The target is the ribonuclease P protein component from Brachybacterium.

Target sequence: MAGSTWSRHRLRSSDDFSAVTRGGVRSARSHVVVHLALLEQGDDAPRVGFVVSKKVGNSVIRHRVARRFREIVRHHLAEFPTGSTAVLRALPGIEQIPFTDLEDEVLGALGTATRKLEKRRAAASSAS

Starting minibinder sequence: QFEFVIYGDTPKEMQEELKEQLIDEHRNNGLSKEEALRLMMQFNAMFGGFESFDFDEFEKELQ

Predicted complex (target, then binder):
Amino acid sequence: MAGSTWSRHRLRSSDDFSAVTRGGVRSARSHVVVHLALLEQGDDAPRVGFVVSKKVGNSVIRHRVARRFREIVRHHLAEFPTGSTAVLRALPGIEQIPFTDLEDEVLGALGTATRKLEKRRAAASSAS
Amino acid sequence: QFEFVIYGDTPKEMQEELKEQLIDEHRNNGLSKEEALRLMMQFNAMFGGFESFDFDEFEKELQ
Repeated sequence: MAGSTWSRHRLRSSDDFSAVTRGGVRSARSHVVVHLALLEQGDDAPRVGFVVSKKVGNSVIRHRVARRFREIVRHHLAEFPTGSTAVLRALPGIEQIPFTDLEDEVLGALGTATRKLEKRRAAASSAS
Repeated sequence: QFEFVIYGDTPKEMQEELKEQLIDEHRNNGLSKEEALRLMMQFNAMFGGFESFDFDEFEKELQ
């Protein structure tokens, strides 16, 4: 059978679909949004992605923003929850602020997203 | 440690860019098929493209 049973099983149950869609949170600052989700088995190294759309600037600007994000993550990887998937999304104007201001925005948004995820998971367990 | 970078503006562009990067990571750096599918699921849930993405086709490309 050429078709995948993994995605069919995961997507056909309303409980599985709800678990996937409710597994993430976001927190916004002026120039970045942090999206954060946990794996069910949460002891692996964090996985981090960057979204730096064409609305942010030309190719030179976008690659520079991605490099700044990469540097921030490399320096602060321990602050990302184990077993997490994070996506840092750049907002317009991000290339205009100093590195340290961007670093503060990312870390602040990550902290807020982490707290939201803990609260959301606690609420989900009590609702069942 | 795996990371990905998306430059697209629309859900479809972002899905195609991520798909290409996950396939490359699977083929070249040992990302498991299960992890690639999970990352795509999580990304689509974050950015609203979940129901428009063909996971069956994606899984075939991870062979």

Every structure and binding outcome here is a computed prediction; nothing was measured.

The first mutant combines Val5Ala, Asp56Asn and Glu59Asn, and is predicted to impair binding severely. Val5, in the binder's strand, rests against target Phe50, which the smaller alanine only grazes. The other swaps, in the third helix, remove faint contacts near target Ser4, Trp6 and Ser7. Lost hydrophobic contact is a plausible cause, but the swaps are not separated. The starting design remains the current lead.

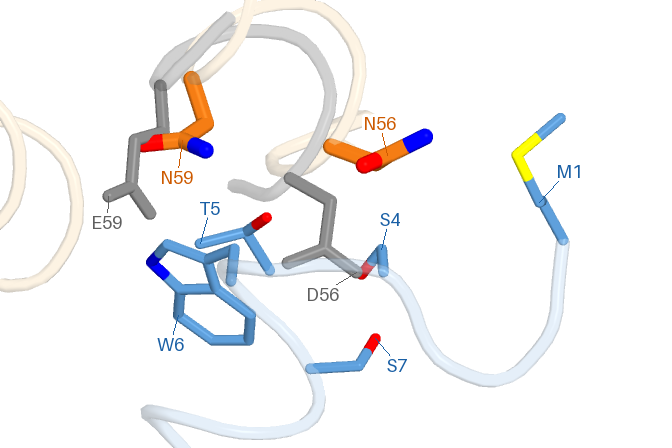
Asp56Asn and Glu59Asn near target Ser4, Trp6 and Ser7, with old side chains gray, new ones orange and target residues blue. Only one of the repeated predictions is pictured each time, with dashes for its possible hydrogen bonds; the text follows the consensus of the predictions, so the two can differ.

Ala45Met is computed to be favorable. In the binder's second helix, alanine hardly reaches target Val20 and Thr21, whereas methionine lies against Ser14 and Phe17. Binder Met41 and Gln42 also gain contact with Phe17. The long, flexible side chain probably fills nonpolar space that a methyl group leaves open. This mutant becomes the current lead.

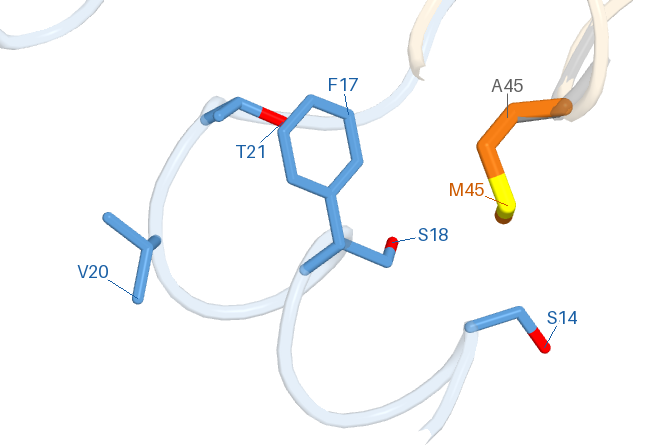
Ala45Met beside target Ser14, Phe17, Val20 and Thr21.

With Gln1Pro, Gly8Ser and Glu35Tyr, predicted binding is sharply reduced. At the tip of the strand, proline loses glutamine's contact with target Leu77, while loop position 8 still only brushes target Ser53. In the second helix, tyrosine trades a salt bridge to target Arg47 for a hydrogen bond and side-chain contact. Binder Phe4 also loses its backbone bond to target Val48, suggesting weaker strand pairing. The swaps are dropped.

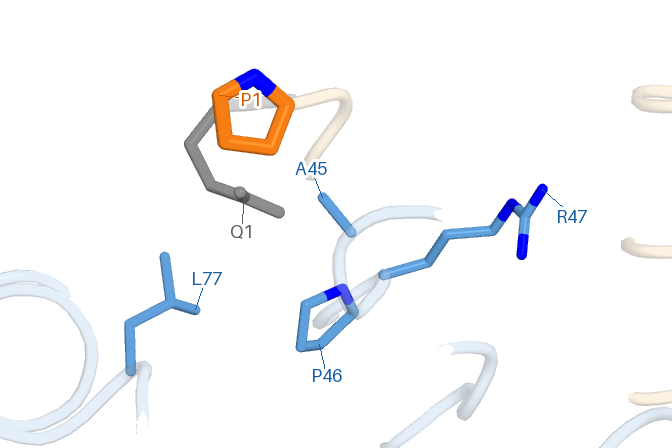
Gln1Pro with target Pro46 and Leu77.

Gln1Pro alone is expected to hurt greatly, and is not kept. Proline touches target Leu77 just as glutamine does, so the local contacts do not explain the loss. This swap could nevertheless account for the previous result.

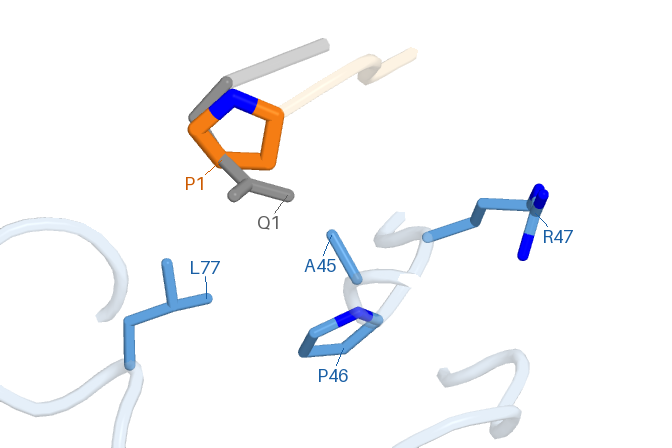
Gln1Pro near target Ala45, Pro46, Arg47 and Leu77.

Gly8Ser, Glu35Tyr and Leu39Thr together are predicted to improve binding. Ser8 makes only glancing contacts. Glu35 pairs with target Arg47 but also sits near the like-charged Asp44; tyrosine lies against both and hydrogen-bonds to the backbone of target Ala45 and Pro46. Thr39, in the same helix, gives up leucine's contact with target Thr85 and hydrogen-bonds to Arg47. The binder shifts, and its Phe2 gains a backbone bond to target Val48. Neutral, hydrogen-bonding side chains seem to suit this mixed-charge patch, though no single swap can be credited. All three enter the current lead.

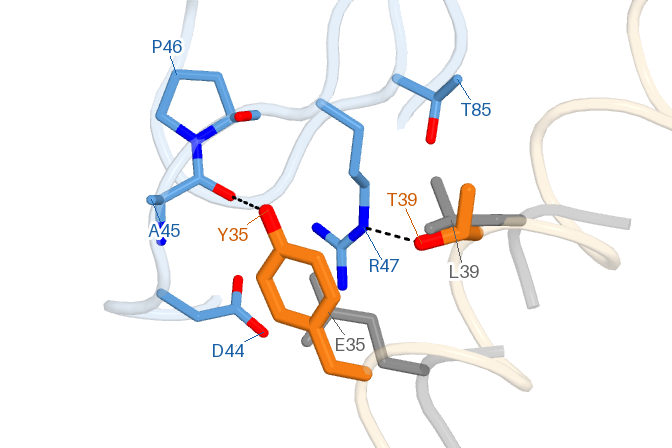
Glu35Tyr and Leu39Thr around target Asp44, Ala45, Pro46, Arg47 and Thr85.

Pairing Gln1Pro with Asn44Ile is expected to help. Position 1 still touches target Leu77, and position 44, in the second helix, has no lasting target contact as either residue. Elsewhere, binder Arg38 gains a salt bridge to target Glu40, and binder Met41 meets target Val20. The benefit may be indirect, and proline's effect evidently depends on the surrounding sequence. Both swaps are carried forward.

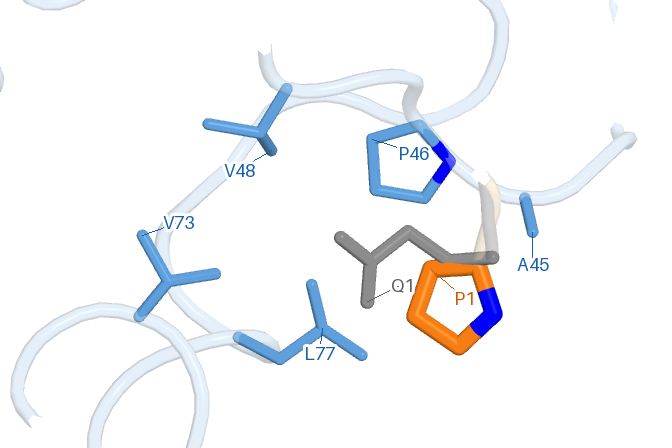
Gln1Pro beside target Pro46, Val48, Val73 and Leu77.

Ile6His is computed to be strongly unfavorable. Both residues make the strand's backbone hydrogen bonds to target Phe50 and Val52, and both contact Val51. Since these contacts persist, the explanation may lie in chemistry: isoleucine favors strands and offers a nonpolar partner to valine, whereas a polar imidazole is costly to bury. The current lead keeps Ile6.

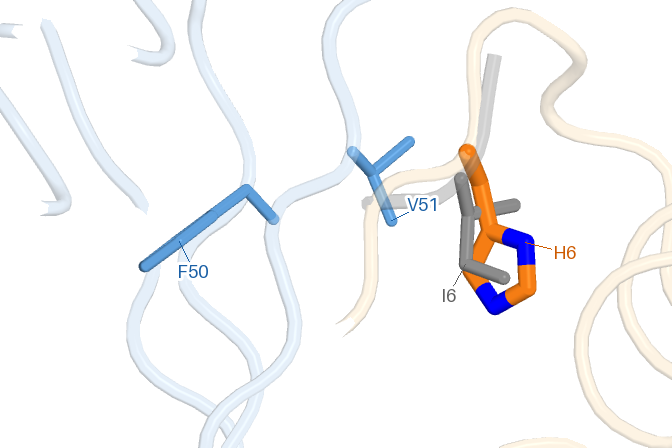
Ile6His next to target Phe50 and Val51.

Predicted binding is essentially unchanged by Tyr7His with Phe53Leu. In the loop after the strand, Tyr7 leans on target Arg62 and His63 and hydrogen-bonds to the latter; histidine bonds instead to the backbone of target Val52. Binder position 53 stays clear of the target. One polar contact may stand in for another, and neither swap is adopted.

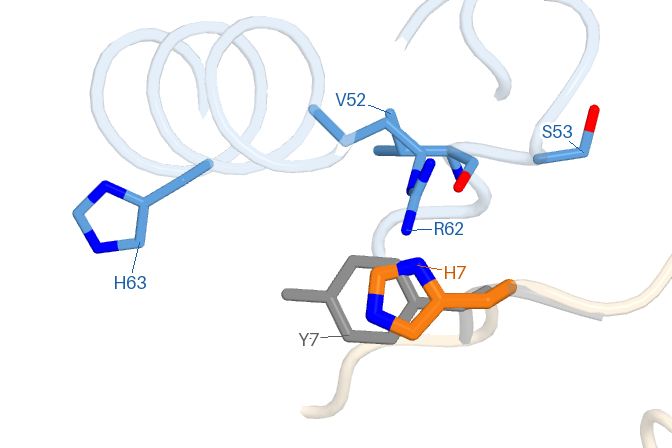
Tyr7His among target Val52, Ser53, Arg62 and His63.

The mutant carrying Glu3Pro, Gln42Glu and Met46Arg is predicted to impair binding drastically. No reliable bound arrangement emerges, so only the old contacts can be read. Glu3 touches target Phe50 and pairs with Arg70. In the second helix, Gln42 hydrogen-bonds to target Thr85 and the backbone of Leu39 and Gly83, while Met46 covers the target's sheet around Ala37 and Val87. Proline could distort the strand, glutamate cannot donate glutamine's side-chain hydrogen bonds, and arginine would bring charge onto a largely nonpolar surface. Any might be responsible, and all are discarded.

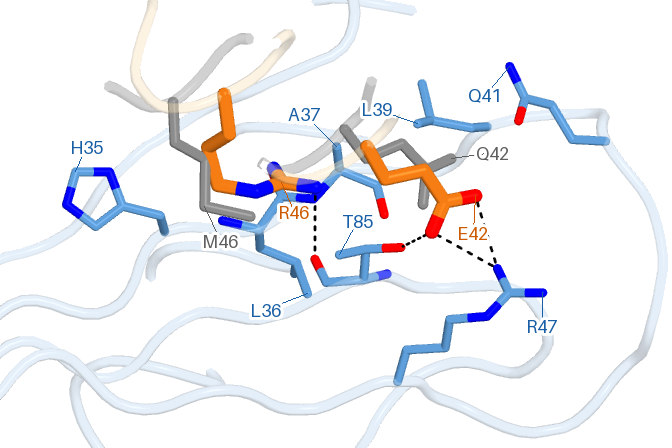
Met46Arg and Gln42Glu by target His35, Ala37, Leu39 and Thr85.

Tyr35Glu with Glu59Leu reduces predicted binding. Glutamate at 35 loses tyrosine's bonds to the target backbone and its contact with Arg47, and sits near target Asp44 without regaining a salt bridge. Leu59 loses a faint contact with target Trp6. Position 35 looks the likelier cause, and the current lead stands.

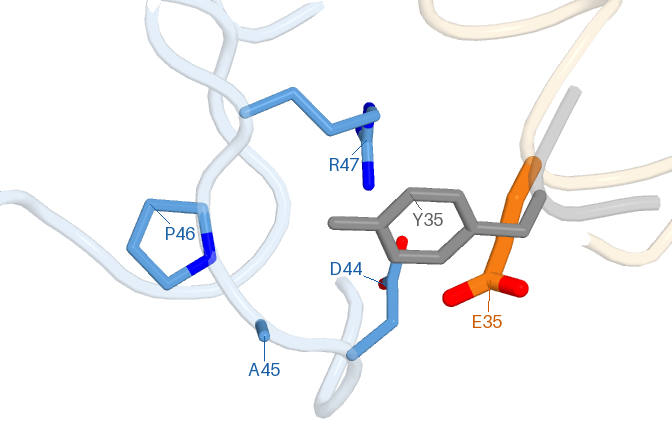
Tyr35Glu at target Asp44, Ala45, Pro46 and Arg47.

Glu3Val, Glu34Asp and Glu59Ala are computed to be about neutral together. Valine keeps the strand's contact with target Phe50 but gives up the salt bridge to Arg70, which therefore seems dispensable here. Asp34, in the second helix, skims the target around Trp6, and Ala59 falls short of it. The swaps are not retained.

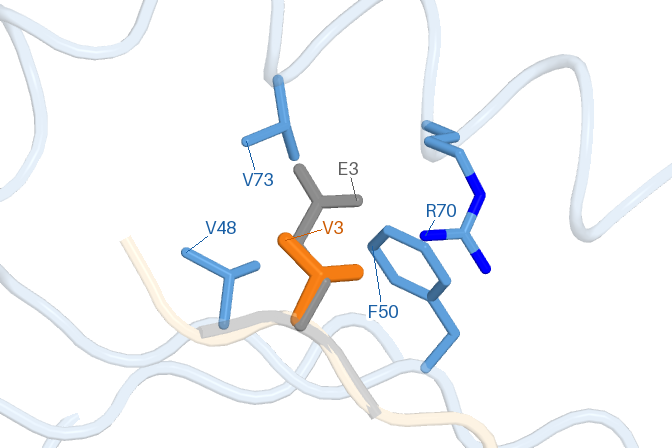
Glu3Val near target Val48, Phe50, Arg70 and Val73.

Glu59Leu by itself leaves predicted binding much the same and is not adopted. Here leucine settles against target Trp6, which glutamate only brushes, without evident benefit. This points to Tyr35Glu as the source of the loss when those two swaps were paired.

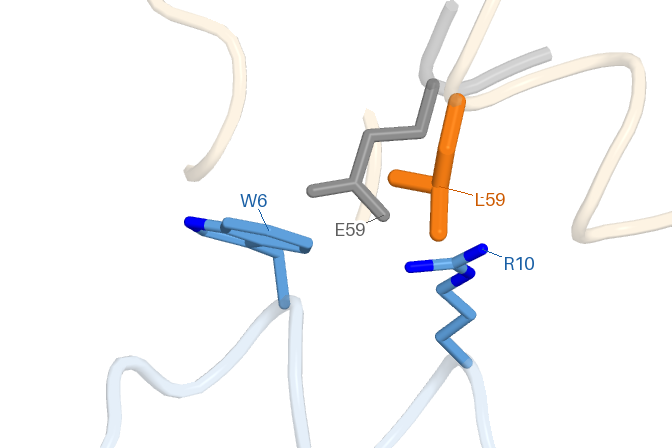
Glu59Leu with target Trp6 and Arg10.

Combining Ser8Gly, Tyr35Glu and Met45Ile is expected to hurt badly. Position 8 remains marginal, and Glu35 again forfeits tyrosine's hydrogen bonds. In the current lead, Met45 now spans target Val20, Gly23, Ala37 and Leu39, with a backbone bond to Gly24; isoleucine keeps only Val20 and Leu39. Its shorter, branched side chain may add to the cost of losing tyrosine. The mutant is set aside.

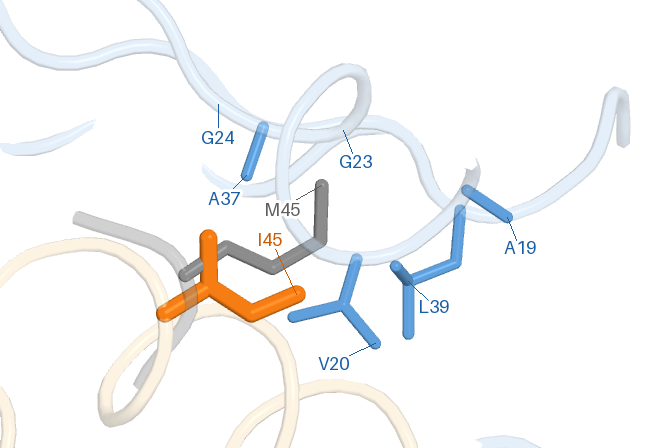
Met45Ile among target Val20, Gly23, Gly24, Ala37 and Leu39.

For Ile23Leu, Thr39Ile and Met45Ile, predicted binding falls steeply. Position 23, in the binder's first helix, lies away from the target. Ile39 still touches target Arg47 but lacks threonine's hydroxyl to bond with it. Ile45 reaches only target Val20 and Thr21. Two large losses now share Met45Ile, suggesting that methionine's reach matters, although that swap is not isolated. The current lead is retained.

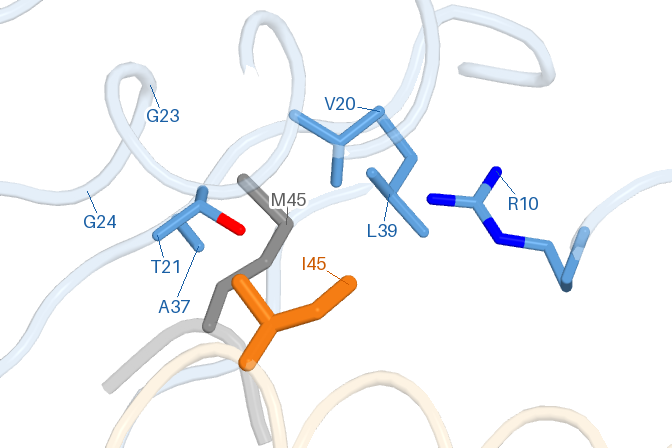
Met45Ile beside target Val20, Thr21, Ala37 and Leu39.

Arg38Leu with Gln42Leu is computed to be highly unfavorable. Arg38, in the second helix, forms a salt bridge and a hydrogen bond with target Glu40; leucine merely touches target Leu39. Leu42 contacts target Thr21, Leu39 and Thr85, but glutamine's hydrogen bonds vanish and the binder shifts. Nonpolar contact apparently cannot replace this polar network, and neither swap is kept.

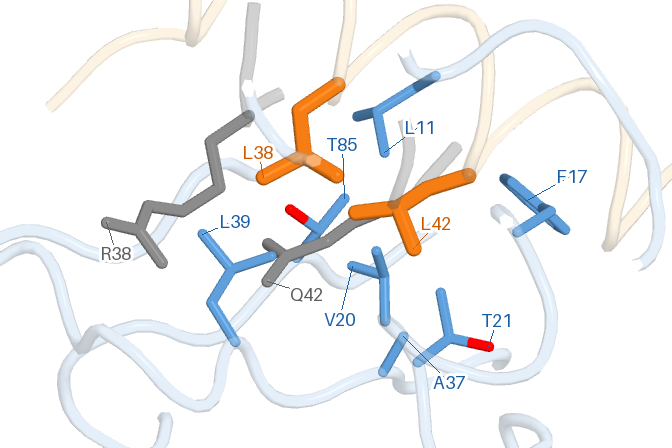
Gln42Leu and Arg38Leu near target Thr21, Ala37, Leu39 and Thr85.

Val5Thr and Tyr7Thr are expected to make little difference. Threonine preserves valine's branched shape and light contact with target Phe50 and Arg70. Thr7 abandons target Arg62 and His63 and only skirts Val52 to Lys54, while binder Glu3 loses its salt bridge to target Arg70. These interactions again appear optional. The current lead stays as it is.

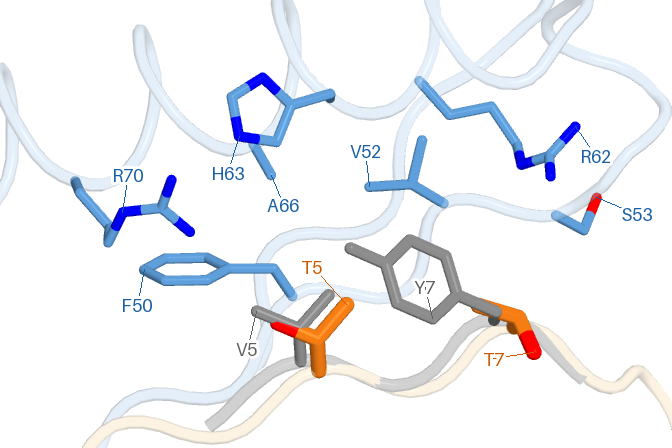
Tyr7Thr and Val5Thr with target Phe50, Val52, Arg62, His63 and Arg70.

With Leu37Val, predicted binding holds roughly steady. Either side chain extends from the second helix to target Trp6, so the smaller one seems sufficient. Binder Arg38 loses its salt bridge to target Glu40 at no apparent cost. The swap is not carried forward.

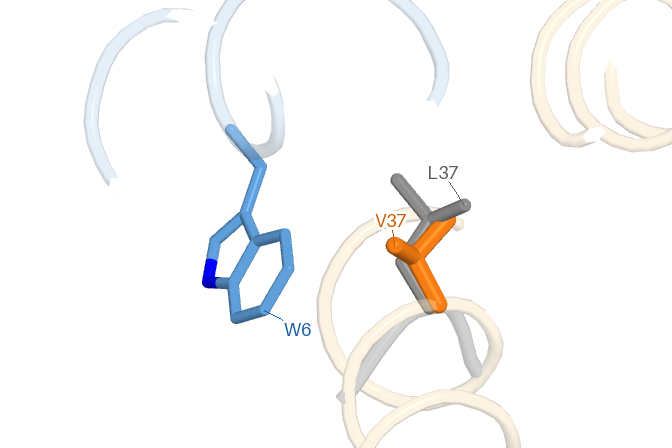
Leu37Val against target Trp6.

The best design overall carries Gln1Pro, Gly8Ser, Glu35Tyr, Leu39Thr, Asn44Ile and Ala45Met. Its interface is modelled with confidence, and its predicted binding is far better than that of the starting design.

Final sequence: PFEFVIYSDTPKEMQEELKEQLIDEHRNNGLSKEYALRTMMQFIMMFGGFESFDFDEFEKELQ

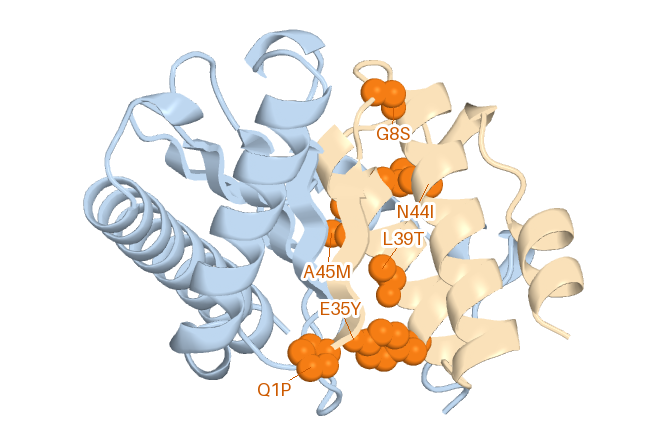
The whole final complex, with the target pale blue, the binder pale orange and side chains that differ from the start as orange spheres.

The predictions favor a binder that pairs a strand with the target's sheet and lays a helix across its face. Binder Phe2, Phe4 and Ile6 supply backbone bonds along target Val48 to Val52, with a nonpolar, strand-forming residue preferred at 6. On the helix, position 45 favors a long, flexible hydrophobic side chain near target Val20, alongside binder Met41, while Met46 and Phe47 cover the surface around target Val87. Position 35 favors tyrosine by target Asp44 and Arg47. Hydrogen-bonding residues appear to suit 38, 39 and 42, though that evidence comes from combined swaps.

Binder positions 7, 37 and 59 tolerate the replacements tried, as do 3 with valine and 5 with threonine. The predictions argue against histidine at 6 and glutamate at 35 and, less directly, against alanine at 5, proline at 3, isoleucine at 45, new charges at 42 or 46, and stripping the polar groups from 38, 39 and 42. Proline at 1 is costly in one background and accepted in another, so it needs checking in each new design.